# Designing a minibinder against a bacterial four-helix bundle

The target is a bacterial four-helix bundle protein, or possibly one domain of it.

Target sequence: MSEDETIQHGGRGQYKLEAWKASRALVKKIYLLTQSFPKEEMFGLTSQMRRAAVSIPSNIAEGAARAGNKEFAQFLNMARGSLSELETQLLIACDLAYIRSNDPVFDIVDHVSRLITGLHKTVRS

Starting binder, 64 residues: SSEAEAADARRIKRVAVDFYAMSAGLGPREMIRLIRQYMRDNPDASEQLRKVLRWIIAGFEAEL

Modelled complex:
């Protein structure tokens, strides 16, 4: 039985949407968190974190809209890179006492990371 | 053509980033409306950009 026939509504298309949706939830969380950062961060850490966050769903969507699995895997790697950048920025925000080290955002980052990793495993060259 | 592909990739990223920033404060119906309006206002958008935007619209539609 072909892979497409066995993964009808819960297959690759649903994994792409799930990862994309989770990454958008992360974007919303980052915008809410950074609203409370000092105003002097508007063009510093706040801007950098928001840019890294929005790059994640952007790369997932761009990869998903392309025809080949090799291209999709490349965009998933870029999304993973943006997530790693964001995680580092969140740790810096913790060091500066802008957020607590037990903030739920870290669980959201882990969730998005697992979804991107799982999605990357489903694409083969 | 790889120079043209790189320029198109930069445009796609900028457009998508702008929409994702807006999505932090807007719901799916408003996002779909704005993306469709963008496509009407930008008939010169590349086929790849249109594919990405349609994929995004479908994603928002699934949430309705």
């Amino acid at each position: 039985m072909s892979e497409d026939e066995t993964i009808q509504h819960g297959g690759r298309g649903q994994y792409k949407l799930e990862a994309w949706k989770a990454s958008r939830a992360l974007v919303k969380k980052i915008y809410l968190l950074t609203q409370s950062f000092p105003k002097e961060e508007m063009f510093g850490l706040t801007s950098q974190m928001r840019r890294a966050a929005v790059s994640i769903p952007s790369n997932i969507a761009e990869g998903a809209a392309r025809a080949g699995n090799k291209e999709f895997a490349q965009f998933l790697n870029m999304a993973r890179g943006s997530l790693s950048e964001l995680e580092t920025q969140l740790l810096i925000a913790c060091d500066l006492a802008y957020i607590r080290s037990n903030d739920p955002v870290f669980d959201i980052v882990d969730h998005v990371s697992r979804l991107i990793t799982g999605l990357h495993k489903t694409v083969r060259s | 053509s790889s120079e043209a592909e790189a320029a198109d990739a930069r445009r796609i990223k900028r457009v998508a980033v702008d929409f994702y920033a807006m999505s932090a404060g807007l719901g799916p119906r408003e996002m779909i409306r704005l993306i469709r309006q963008y496509m009407r206002d930008n008939p010169d958008a590349s086929e790849q950009l249109r594919k990405v935007l349609r994929w995004i619209i479908a994603g928002f539609e699934a949430e309705l």

The site is mostly helical. One stretch of the target supplies K16, L17, W20, K21, R24, V27, K28 and Y31, and another runs from V54 to A65, followed by the loop residue R66. The binder faces this surface with its helices 1 and 3.

Nothing here is measured: the structures are computed, and every effect on binding is a judgment drawn from how a structure prediction model rates the interface. Each round edits the running best and is compared with it. Edits always refer to the binder, and target residues are marked as such.

## Helix 3 and the surface around target W20

Round 1 makes V52Y/I56L/G59P, and predicted binding is greatly reduced. In the starting design, binder V52 rests against target E62 and A65, I56 against target W20 and A61, and G59 grazes target L17 and W20. The variant cannot be placed on the target with confidence. Proline lacks the backbone NH that a helix needs, so it is a natural suspect, although the three edits cannot be separated.

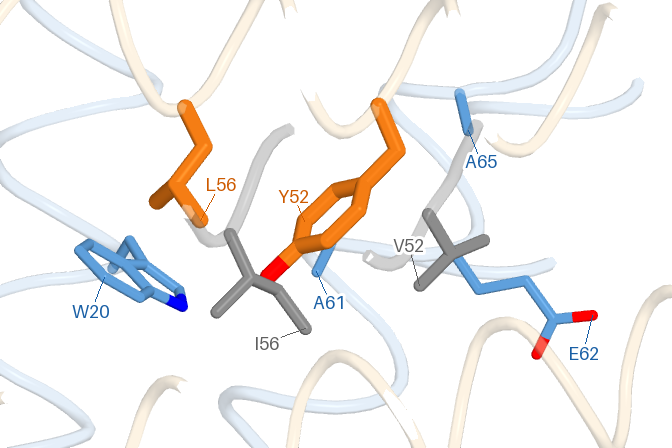
V52Y and I56L near target W20, A61, E62 and A65, with old side chains in gray, new ones in orange and target residues in blue. Dashes in these pictures mark polar contacts in a single prediction; the text goes by what most predictions agree on, which may be fewer bonds.

Round 2, V17L/F60W/E63M, is expected to give a much weaker binder. Beforehand, binder V17 touches target V54, F60 lies against target W20 and R24, and E63 meets target K21 while forming a salt bridge with R24. Afterwards, no reliable placement emerges. Methionine cannot keep the charge pair, and the two larger side chains may add crowding.

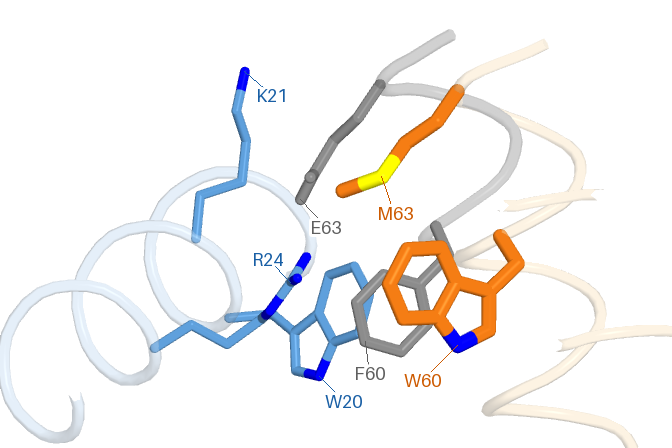
E63M and F60W beside target W20, K21 and R24.

## Helix 1 and the surface around target V54

With I12H/Y20V in round 3, predicted binding is greatly improved. Binder H12 keeps the isoleucine's contact with target E62 and adds a hydrogen bond to it. The old Y20 hydrogen-bonds to target W20 and also reaches R24, V54, P57 and S58, whereas valine keeps only the last three. Meanwhile binder A21 gains target V54, and binder V52 gains target A61. A smaller residue at 20 may let both helices settle more closely, though neither edit is tested alone. The pair is carried forward.

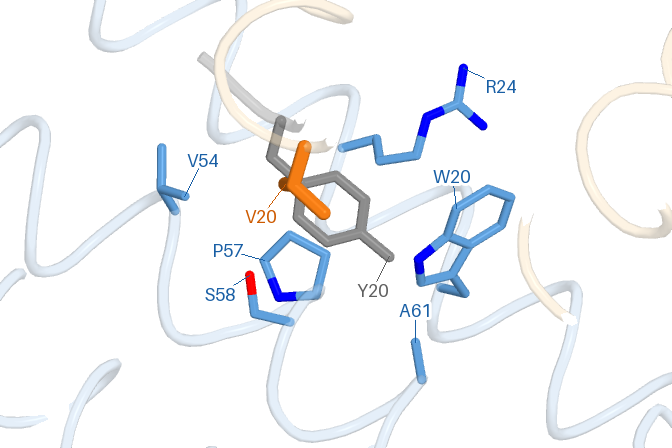
Y20V among target W20, R24, V54, P57, S58 and A61.

Round 4 tries A16S/A21M/Q48D, and predicted binding is reduced. Binder position 16 only skims target S58 and E62 either way, and M21 touches target V54 as alanine does. The shorter D48 nearly loses the glutamine's contact with target R66, despite its complementary charge. Binder W55 gains target A65, but binder A24 leaves target Y31. The lost packing may account for the decline.

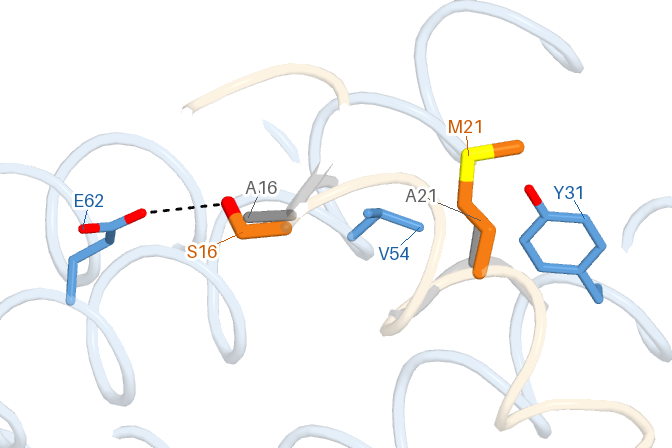
A21M and A16S with target Y31, V54 and E62.

## Helix 3, from target R66 to R24

Round 5 makes the single edit G59V, which sharply reduces predicted binding. The glycine sits just within reach of target L17 and W20, and with valine there the complex is no longer modelled with confidence. The likely reason is that this close approach leaves no room for a branched side chain, which would also fit the proline result. A residue with little contact can still matter by being small.

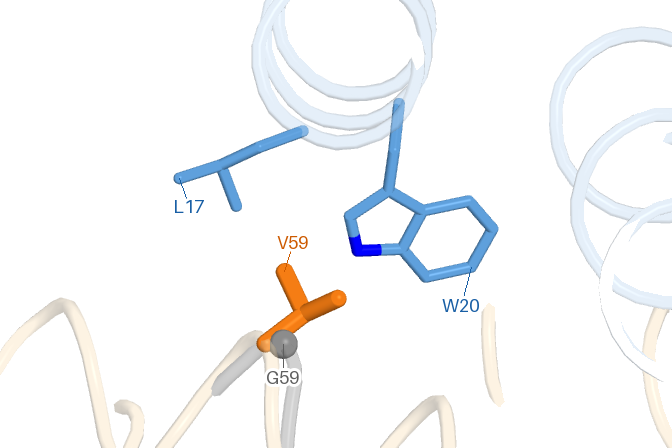
G59V next to target L17 and W20.

Round 6 brings Q48M/V52M/F60M, and the variant is expected to be a far weaker binder. Binder M48 keeps target R66 and adds A65, while M52 keeps target A61 and E62 but loses A65. M60 still meets target W20 but drops R24. A flexible chain may be a poor substitute for a flat ring beside tryptophan and arginine, although any of the edits could contribute.

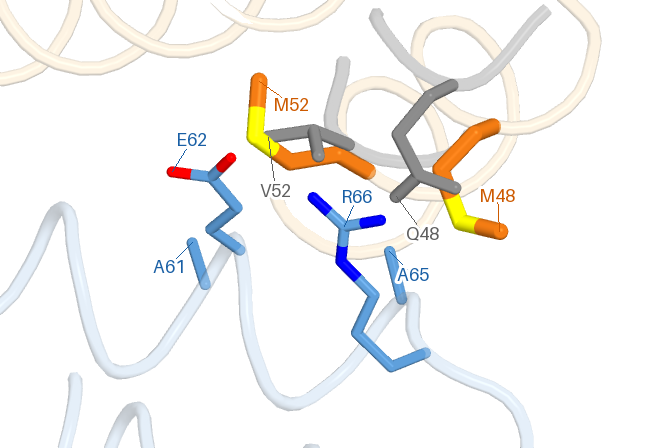
V52M and Q48M by target A61, E62, A65 and R66.

In round 7, A24Q/V52Y greatly reduces predicted binding. Binder Q24 extends the alanine's contact with target Y31 to V27 and K28, and hydrogen-bonds to the K28 backbone. Y52 loses target A65, which binder W55 picks up. Binder A21 comes away from target V54, and binder I56 from target A61. The larger side chains may prop the helices away from the target, gaining contact at the rim and losing it in the middle.

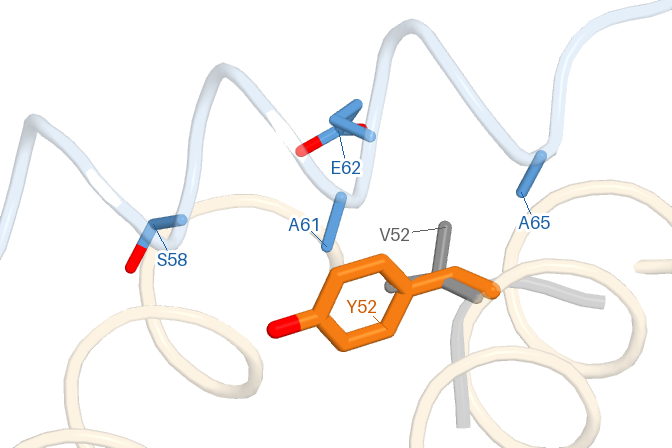
V52Y facing target S58, A61, E62 and A65.

Round 8 tests E63F alone, and the result is expected to be a much weaker binder. Phenylalanine still touches target K21 but cannot form the salt bridge with target R24. Binder S23 now hydrogen-bonds to that arginine, apparently without making up the loss. The inference is that this basic patch needs an acidic partner.

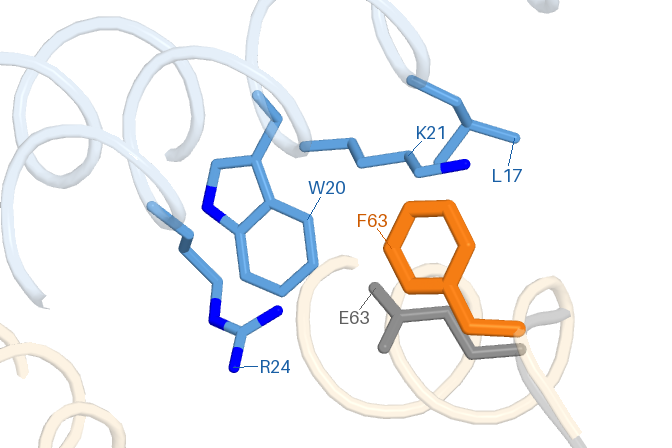
E63F near target L17, W20, K21 and R24.

Round 9 makes I56M, and predicted binding is improved. Isoleucine contacts target W20 and A61, while methionine in this model contacts only W20, so the contacts do not explain the gain. An unbranched, flexible side chain may fit the indole ring better, and methionine also suits a helix well. The running best now carries M56.

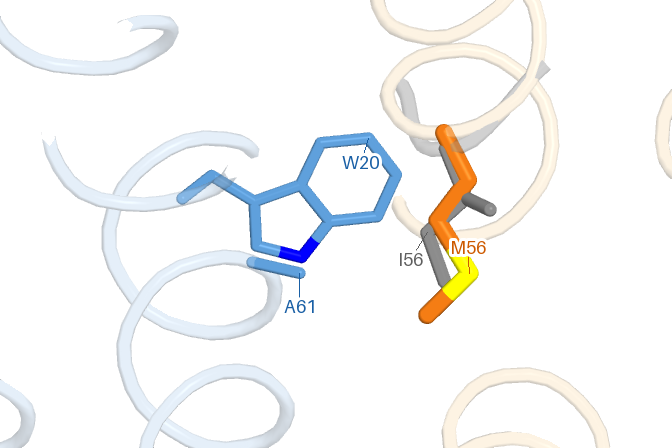
I56M alongside target W20 and A61.

## Helix 1 around positions 20 and 21

After A21S in round 10, predicted binding is essentially unchanged. The alanine's contact with target V54 fades to a light brush against target V54 and Y31, and binder W55 gains target A65. A small polar group seems tolerable here, but the edit is not kept.

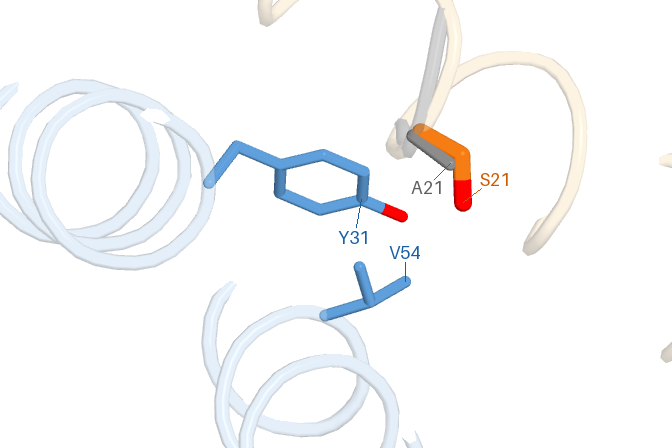
A21S near target Y31 and V54.

Round 11 tries A21V and also leaves predicted binding about the same. Valine touches target V54 just as alanine does, while binder V52 loses target A61. Position 21 appears indifferent among these small residues, and the running best keeps alanine.

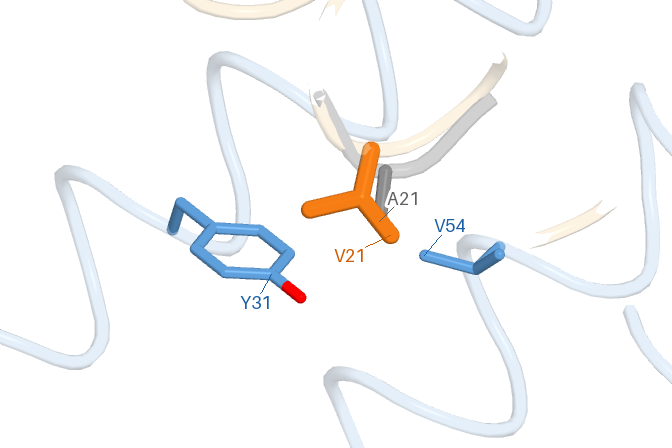
A21V near target Y31 and V54.

Round 12, V20I/E63A, is expected to yield a weaker binder. Binder I20 retains target V54, P57 and S58 and adds W20. A63 has no lasting contact, giving up both target K21 and the salt bridge to R24. In light of round 8, the missing charge is the likelier cause, and the isoleucine's own effect remains unknown.

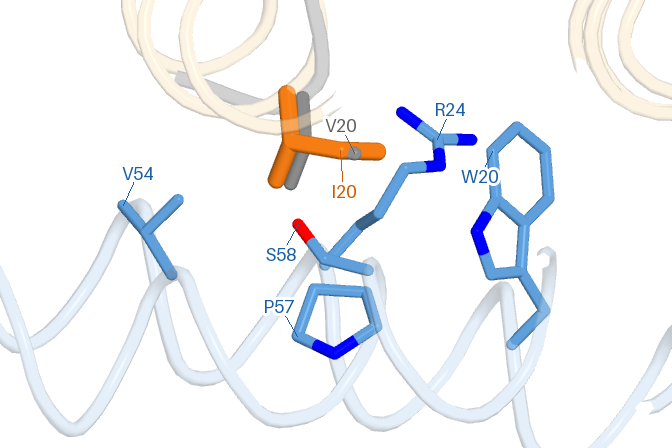
V20I among target W20, R24, V54, P57 and S58.

Round 13 combines H12F/V20T/M56Y, and predicted binding is strongly reduced. Binder F12 touches target E62 without the histidine's hydrogen bond. T20 keeps target V54 and P57 and trades packing against S58 for a hydrogen bond. Y56 reaches target A61 as well as W20, while binder V52 loses A61. Burying a hydroxyl at 20 or fitting a ring at 56 may be costly, but the contacts single out neither.

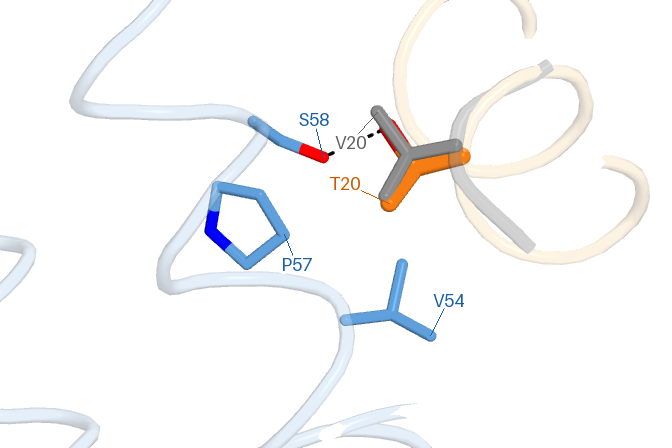
V20T against target V54, P57 and S58.

## The charged rim and the adjoining core

With H12E/M56K/F60N in round 14, the design is expected to be a far weaker binder. Its position on the target becomes uncertain, so there are no new contacts to read. Glutamate replaces a histidine that hydrogen-bonds to target E62, potentially setting like charges together. Lysine and asparagine replace hydrophobic side chains that cover target W20. Each change is a plausible liability.

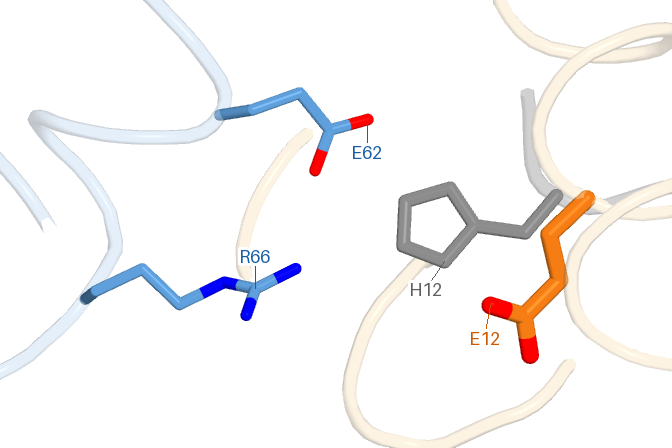
H12E near target E62 and R66, with the variant laid onto the earlier design's pose.

Round 15 makes A24E/E63D, and predicted binding is greatly reduced. Binder A24 touches target K28 in the running best, and E24 adds target Y31. D63 forms salt bridges with both target K21 and R24, where glutamate bridges only to R24. These contacts look favorable and do not explain the outcome. Aspartate's shorter reach and poorer fit to a helix may matter, as may extra bulk at 24.

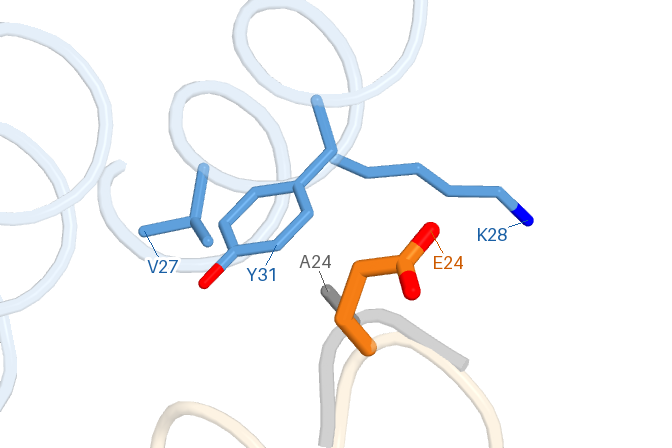
A24E beside target V27, K28 and Y31.

Round 16 introduces E3D/H12I/R36K, and the variant is expected to be a stronger binder. Binder position 3, in helix 1, and position 36, in helix 2, stay clear of the target before and after. Position 12 returns to isoleucine, keeping contact with target E62 but losing the hydrogen bond. The contacts do not reveal which edit helps, and all three are carried forward. The hydrogen bond is evidently dispensable, which suggests that Y20V drove the gain in round 3.

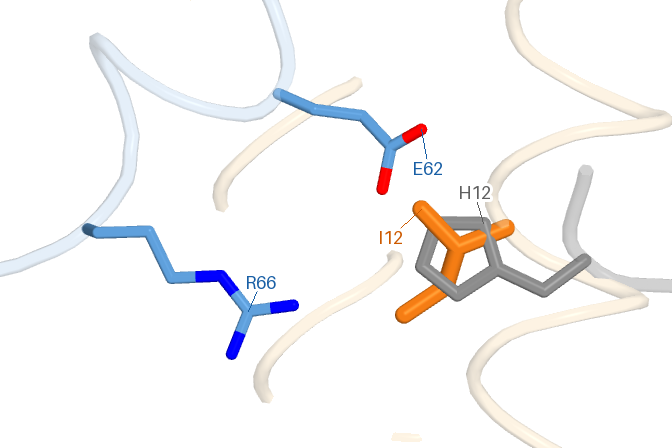
H12I near target E62 and R66.

In round 17, K13L/F60Y leaves predicted binding much reduced. Binder K13 only grazes target E62, whereas L13 lies against target S58. Binder A16 also gains that serine, and the backbone of binder V17 hydrogen-bonds to it. Binder V20 trades target S58 for V27, and binder A21 loses target V54, suggesting that helix 1 shifts. Y60 keeps the phenylalanine's contacts with target W20 and R24, so either the shift or the added hydroxyl could be responsible.

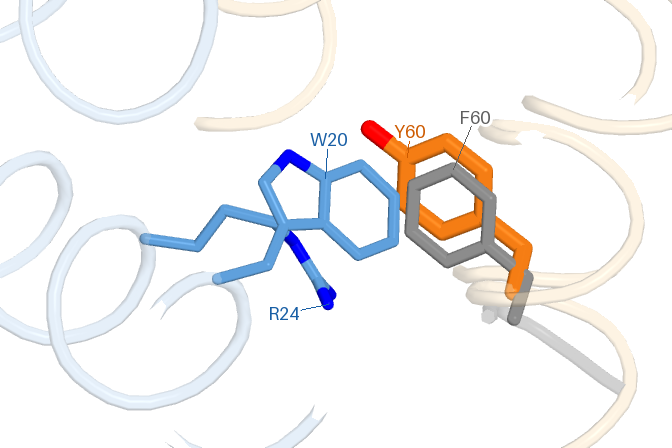
F60Y against target W20 and R24.

Round 18, K51D/E63Y, is expected to produce a much weaker binder. Binder position 51 is at the fringe of target A65 with either charge. Y63 keeps target K21 but loses the salt bridge with R24. This echoes E63F and points to position 63, though a contribution from K51D cannot be excluded.

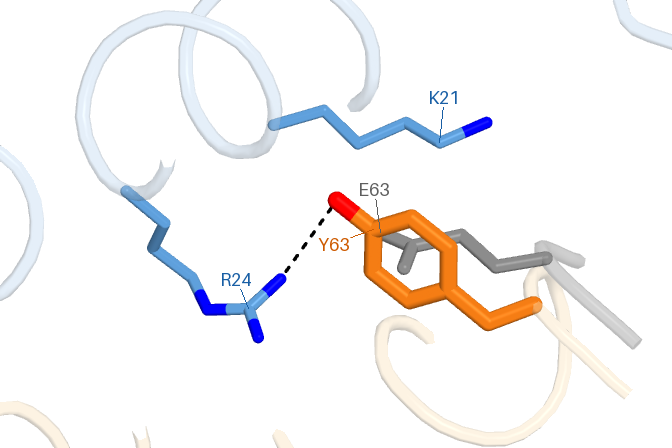
E63Y beside target K21 and R24.

Round 19 makes V20R alone, and predicted binding is severely reduced. Valine nestles against target V54, P57 and S58, but the arginine variant finds no dependable position on the target. A long, charged side chain probably fits this largely nonpolar patch badly, and it may also be repelled by target R24.

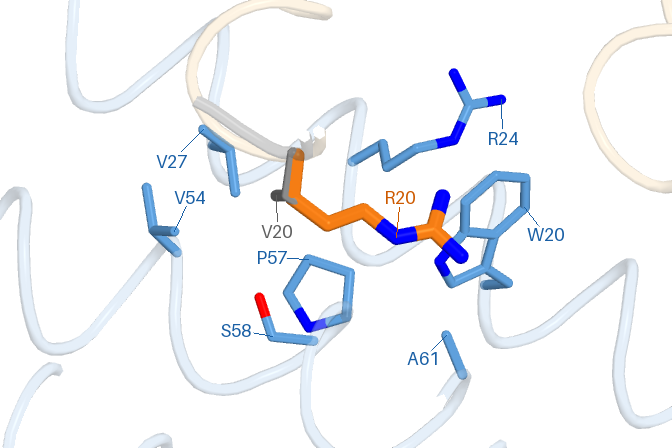
V20R near target W20, R24, V54, P57 and S58, with the variant laid onto the earlier design's pose.

## What the target wants

The overall best design comes from round 16 and differs from the start by E3D/Y20V/R36K/I56M. Its interface is modelled with confidence, and its predicted binding is greatly improved over the start.

Final binder: SSDAEAADARRIKRVAVDFVAMSAGLGPREMIRLIKQYMRDNPDASEQLRKVLRWMIAGFEAEL

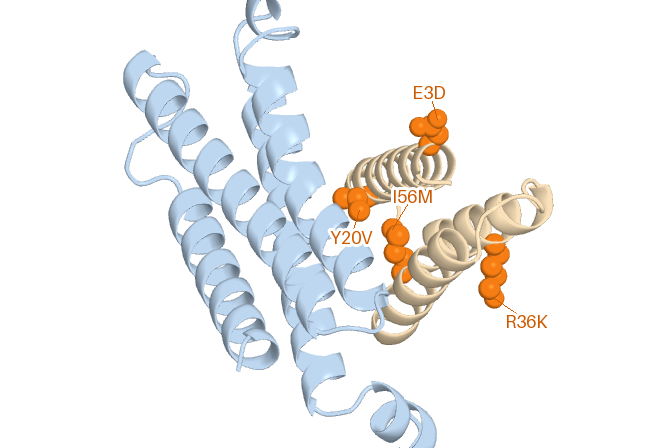
The whole final complex, with the target in pale blue, the binder in pale orange and side chains that differ from the start as orange spheres.

The predictions favor a hydrophobic face on binder helix 3, with W55, M56 and F60 gathered around target W20. W55, which is never edited, also reaches target K16, L17, A61 and A64, and M56 touches A61 in the final model. Glycine at 59 appears to leave necessary room. At one end, binder V52 meets target E62 and A65, and Q48 meets target R66. At the other, binder E63 pairs with target R24, and every variant that replaces it fares worse, even the one with aspartate.

On helix 1, the predictions favor compact nonpolar side chains: V20 against target V54, P57 and S58, V17 against V54, A24 against Y31, and I12 against E62. Binder position 21 accepts alanine, serine or valine.

The clearest things to avoid are a branched residue at 59, arginine at 20 and loss of the acid at 63. Larger residues at 24 and 52, and any replacement of F60, also look unfavorable, though that evidence comes only from combined edits. Extra contacts and hydrogen bonds do not by themselves improve predicted binding, which seems to depend more on side chains that let both helices sit close to the target.